# Shaping a minibinder against a cobalamin-binding protein

The target is a cobalamin-binding protein, possibly a single domain of it, and the binder is a 70-residue helical miniprotein. All structures and binding outcomes here are computed predictions, not measurements.

Target sequence: MAIQHEFAQLTVPSSPLRAAYLIWKEPYMTVGGDTFIHHLLEKAGFQNCFAGRSRYPAVTIDELQQSGCEVVLLSSEPYPFREKQAAELQAQLPASRVLLVDGEMFSWYGSRLIKSPAYFRSLHTTLMA

Starting design: MSYFQEILEKMEEWFEENIDKIKDEESLLKAIRKALREIFKALGIPEENFDFFFRFFGSELRYRYEERFQ

A model of the two together, with the target as the first chain:
């Protein structure tokens, strides 16, 4: 199938970046190891810093810092993270790189997922720069 | 508690109560849409947010459906 073919072409880094993926603000909420997004993060070449958690736990700035995540990915959905929210969080997480990402590319609904591997390659290129 | 946490709670309850009655992924998406509309109405959540939540739960619950029954 086309989606599986596209993922088979994705080159995963041998040392995946440690990442936290945020889907909500007030409180910040992330994705645990039993979620679809967690598994897509791994296929995209990230190591989920909150893989040991379940469902969609709330996390604090201190927990994000203590997780040691190298990158914090801010989803465009369901919470509409934009440049303002990214700048606010970046100021609080100087040891991490805060990056806005297209939440649709981390969702599996219909044929949209076929574009995700190309997006993930572009995302890794940005992060390696 | 944010309304996102309330939606998460209600969709979890719905999933556990209804998953054994759902025969395929197409029926699952229709049932999710219906359940989410009822939850939105009950909680008074702005309709403009519906598609974001439907896409989110459609992917999340499809994943869990495949894990449980396929």

The binder's first helix rests on target Trp24, Met29 and Tyr56, and its second touches Tyr109. Its third lays aromatic side chains against target Ile23, Pro78, Phe36 and His39. Two salt-bridging sites complete the fit: binder Arg55 meets target Glu77 and Glu104, while binder Glu60 meets the target's own Arg55.

Each round edits the best design so far and is compared with it.

## Round 1

Problem: What does R55Y + E60K + R64E do?

Solution: It comes out behind in the prediction. Binder Tyr55 reaches target Tyr109 but gives up the bridges to Glu77 and Glu104, and binder Lys60 cannot pair with target Arg55. These losses probably outweigh removing binder Arg64's like charge and gaining a bridge from binder Glu12.

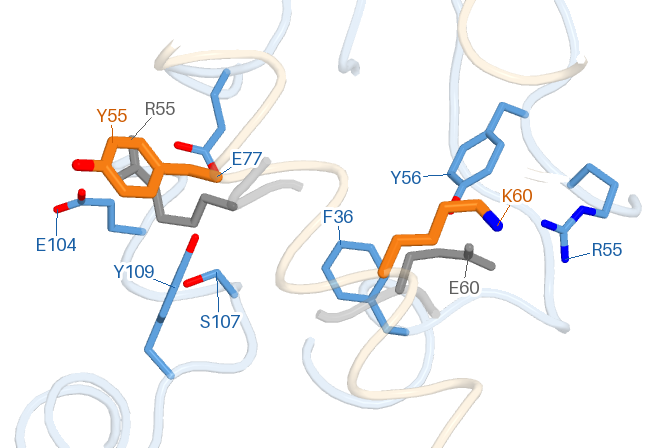
R55Y and E60K near target Arg55, Glu77, Glu104 and Tyr109, with old side chains gray, new ones orange and target residues blue. Here and below, any dashes link polar atoms that lie close in one sampled model; some don't hold up in repeat predictions, and the text doesn't count them.

## Round 2

Problem: How does F53I + S59G + Y63F fare?

Solution: The prediction puts it behind. Binder Ile53 keeps target Pro78 but loses Trp24, and Gly59 drops serine's hydrogen bond to the Trp108 backbone. Binder Phe63 trades a hydrogen bond with His39 for packing on Trp108. No single edit can be blamed.

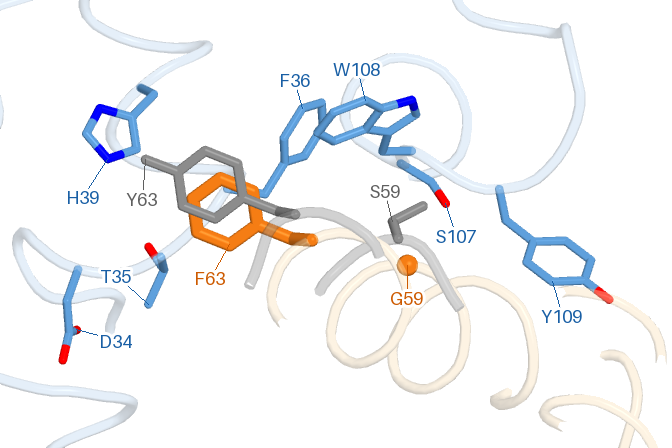
Y63F and S59G beside target Phe36, His39 and Trp108.

## Round 3

Problem: What follows from F4L + F53W + R62Q?

Solution: This variant falls behind. Binder Leu4 no longer reaches target Ile23 or Pro78, and Trp53, despite its size, loses Trp24. Binder Gln62 gains Tyr109, but thinner packing around Trp24 may matter more.

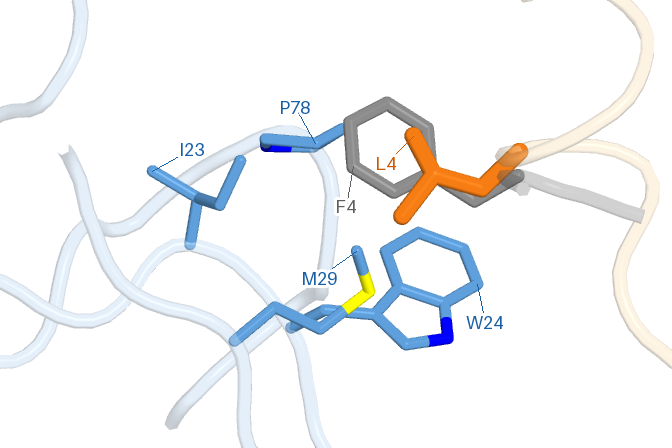
F4L beside target Ile23, Trp24, Met29 and Pro78.

## Round 4

Problem: What happens with F56M + E60A + Y63I?

Solution: It comes out far behind, with no reliable placement on the target. The edits remove the binder's ring on target Ile23, Tyr56 and Pro78, its acid at target Arg55, and its ring on Phe36 and His39. Losing all three plausibly unseats the third helix.

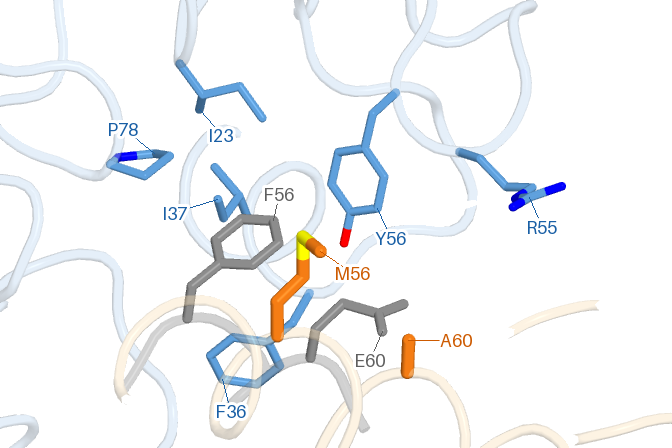
F56M and E60A near target Ile23, Arg55, Tyr56 and Pro78.

## Round 5

Problem: What does F52I do alone?

Solution: It comes out ahead in the prediction and is carried forward. Binder Phe52 lay against target Glu77, whereas Ile52 also touches Pro78. The smaller side chain may fit this loop more comfortably.

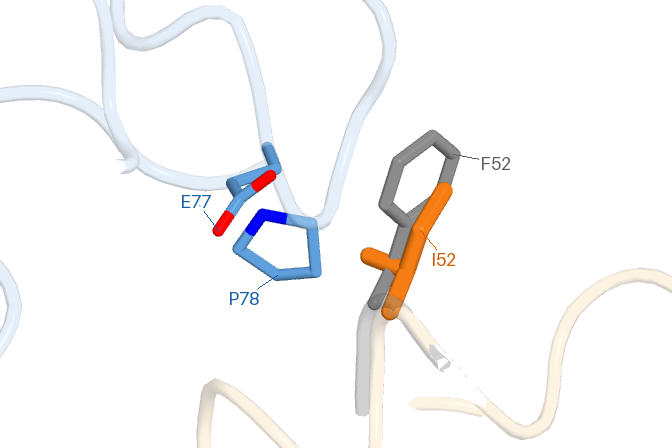
F52I beside target Glu77 and Pro78.

## Round 6

Problem: How does L29A compare?

Solution: It finishes about level and is not kept. Binder Leu29 has no consistent target contact in this design, and alanine only grazes Tyr109, so little seems to be at stake.

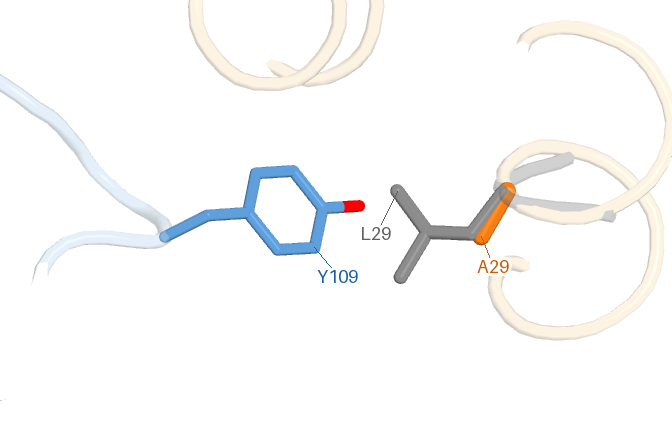
L29A near target Tyr109.

## Round 7

Problem: Where does Y3M + I52G + E60D land?

Solution: It moves ahead, and all three edits are kept. Binder Met3 still rests on target Trp24, while Gly52 nearly lets go of Glu77 and Pro78. Binder Asp60 retains the bridge to target Arg55 and the hydrogen bond to Tyr56. Binder Phe56 gains Ile37, so the helix may settle more snugly, though no edit is isolated.

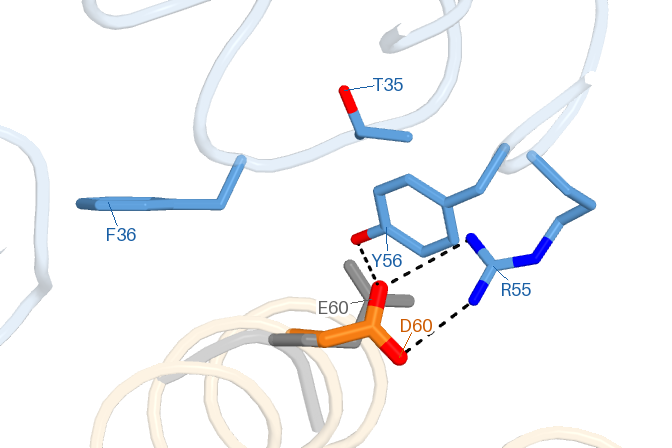
E60D near target Phe36, Arg55 and Tyr56.

## Round 8

Problem: What comes of L29N + D60S + R64V?

Solution: The prediction places it behind. Binder Asn29 hydrogen-bonds to target Tyr109, and Val64 removes a like charge near target Arg55, along with its packing there. Binder Ser60, short and neutral, loses both the salt bridge and the Tyr56 hydrogen bond, the likeliest cost.

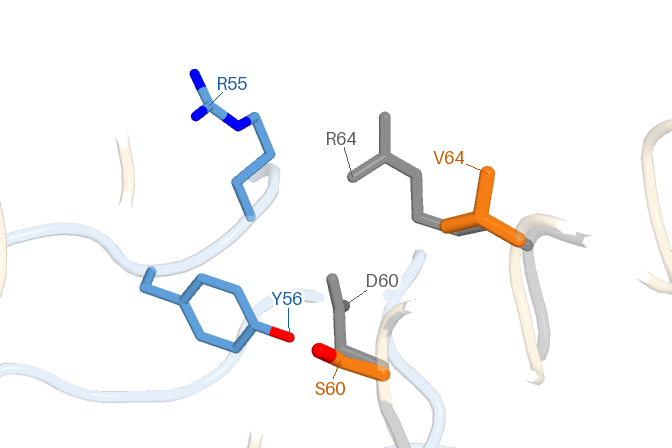
D60S and R64V near target Arg55 and Tyr56.

## Round 9

Problem: What is the effect of N49L?

Solution: The two designs run roughly even, so asparagine stays. Either binder residue leans on target Pro80, and extra hydrophobicity alone appears to add little.

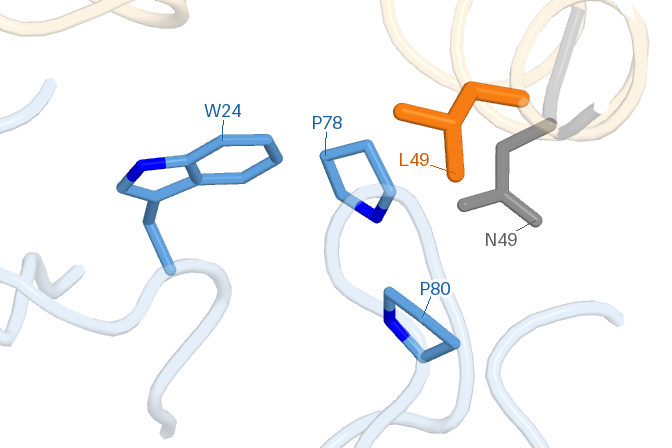
N49L near target Trp24, Pro78 and Pro80.

## Round 10

Problem: How does F4Y + E25Y + G52P + F54L perform?

Solution: It lands far behind. Binder Tyr4 keeps phenylalanine's partners, Tyr25 makes no lasting contact, and Pro52 and Leu54 touch target Glu77 and Tyr109, respectively. The contacts do not explain the drop, though proline, lacking a backbone NH, may distort the third helix.

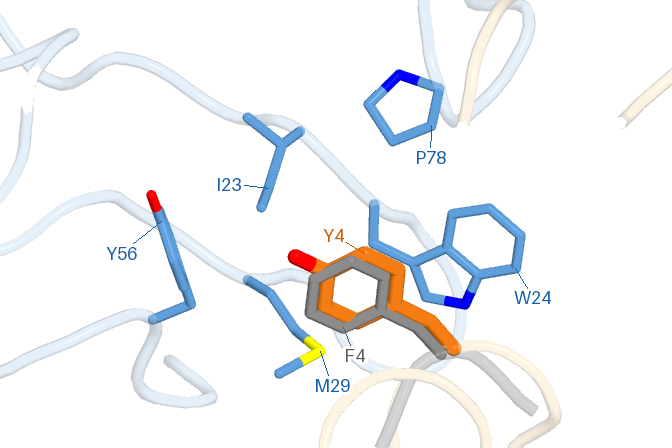
F4Y beside target Ile23, Trp24, Met29 and Pro78.

## Round 11

Problem: What does S2V + E25H + F56S + Y63R do?

Solution: It trails by a wide margin. Binder positions 2 and 25 had little contact to lose, but Ser56 gives up the ring's packing on target Ile23, Ile37, Tyr56 and Pro78. Binder Arg63 hydrogen-bonds to the Asp34 backbone yet brings positive charge near target Arg55. The lost packing and the repulsion probably both hurt.

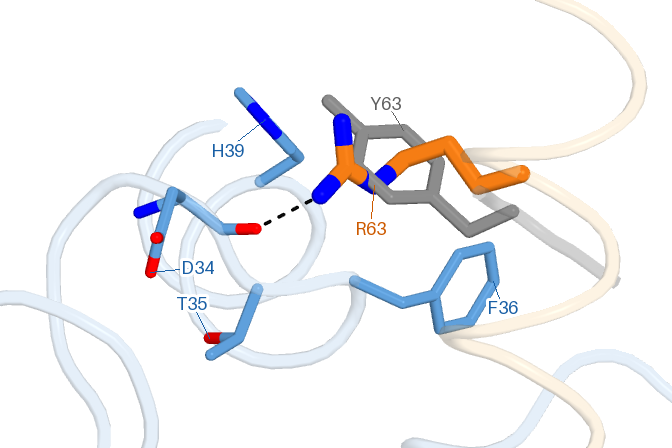
Y63R beside target Asp34, Phe36 and His39.

## Round 12

Problem: How does F4M + A31G + N49Y + Y63F fare?

Solution: It comes out ahead, and all four edits carry forward. Binder Met4 keeps target Trp24 and Met29 but loses Ile23 and Pro78, while Gly31 lies off the interface. Binder Tyr49 offers Pro80 an aromatic ring, often a good partner for proline, and Phe63 exchanges the His39 hydrogen bond for Trp108 packing. The contacts do not reveal which edit helps.

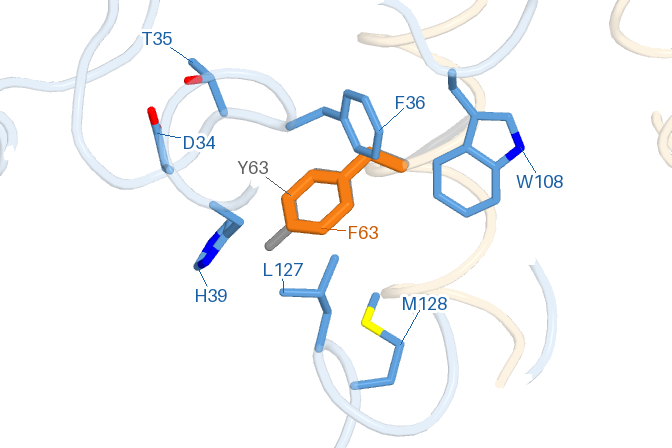
Y63F near target Phe36, His39 and Trp108, with the earlier binder laid onto the variant's pose.

## Round 13

Problem: What follows from G52R + F56K + D60E?

Solution: The prediction leaves it far behind. Binder Arg52 adds packing but sits near the like-charged target Arg82. Binder Lys56 loses Ile23 and Ile37, putting charge on a largely hydrophobic patch. Binder Glu60 gains hydrogen bonds to the target backbone but lacks the Arg55 bridge. Glutamate formed that bridge earlier, so the accompanying edits may be responsible.

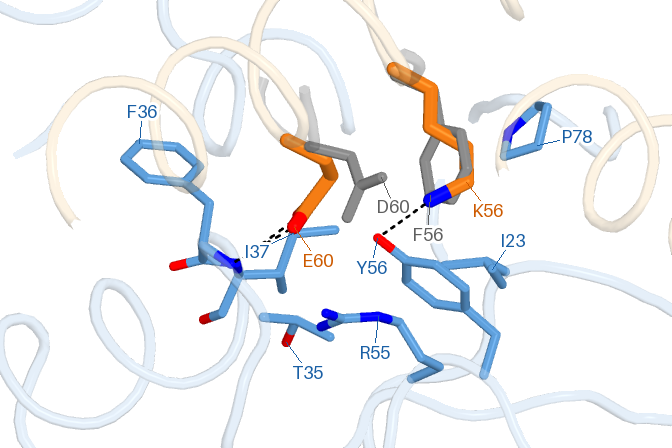
D60E and F56K near target Ile23, Ile37, Arg55 and Tyr56.

## Round 14

Problem: What happens with E66D?

Solution: The prediction is essentially unchanged, and the edit is dropped. Neither acid at binder position 66 holds a contact with the target.

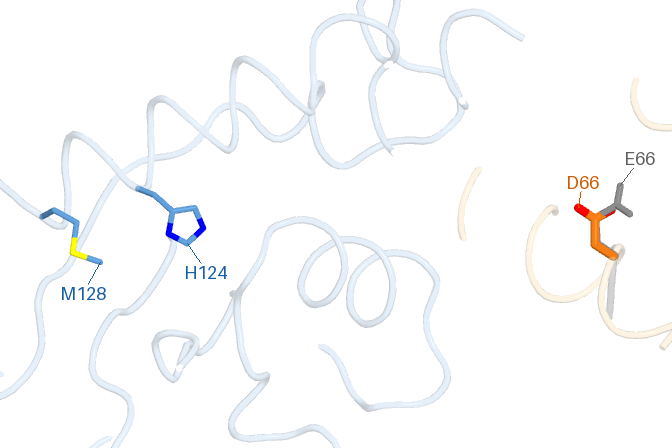
E66D with target His124 and Met128.

## Round 15

Problem: Where does L8K + L29M + Y49W + D60Q land?

Solution: It falls far behind, and no dependable pose emerges. Binder Lys8 puts charge where leucine met target Tyr56, and Gln60 removes the charge paired with target Arg55. Either could be costly, but their effects cannot be separated from those of binder Met29 and Trp49.

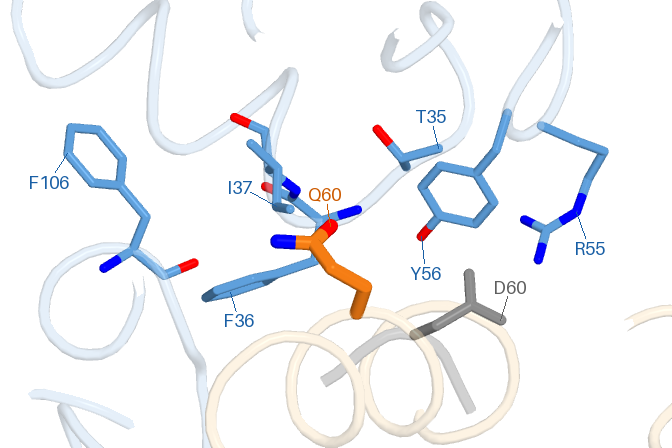
D60Q near target Arg55 and Tyr56, with the variant laid onto the earlier design's pose.

## Round 16

Problem: What does F63Y do alone?

Solution: It comes out about even, so phenylalanine stays. Binder Tyr63 regains the hydrogen bond to target His39 and loses Trp108. The rings seem interchangeable, suggesting that round 12's gain owes more to its other edits.

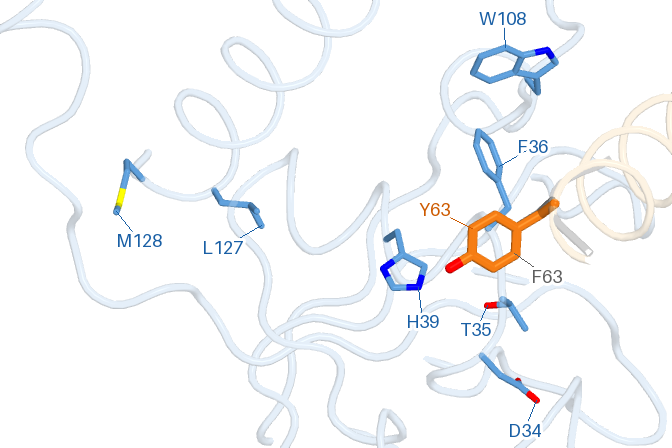
F63Y beside target Phe36, His39 and Trp108.

## What the target wants

The best design overall comes from round 12 and is far ahead of the start in the prediction. It carries Y3M + F4M + A31G + N49Y + F52G + E60D + Y63F.

Final design: MSMMQEILEKMEEWFEENIDKIKDEESLLKGIRKALREIFKALGIPEEYFDGFFRFFGSDLRFRYEERFQ

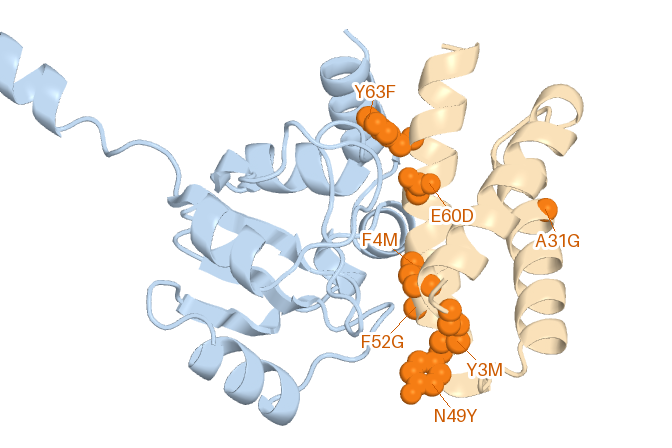
The final complex, with the target pale blue, the binder pale orange and side chains that differ from the start as orange spheres.

Most edits came in groups, so these preferences are inferred. The predictions favor a third helix with Phe53 on target Trp24 and Pro78, Phe56 on Ile23, Ile37, Tyr56 and Pro78, and phenylalanine or tyrosine at binder position 63 against Phe36 and His39.

Around that core, they favor binder Arg55 facing target Glu77, an acid at binder position 60 facing target Arg55, and binder Ser59 bonding to the Trp108 backbone. Hydrophobic side chains at binder positions 3, 4 and 8 cover target Trp24, Met29 and Tyr56. Isoleucine or glycine suits binder position 52, and Tyr49 fits against target Pro80.

The predictions disfavor designs that lose the ring at binder position 56 or the acid at 60, put proline at 52, or add positive charge at 8, 52, 56, 60 or 63.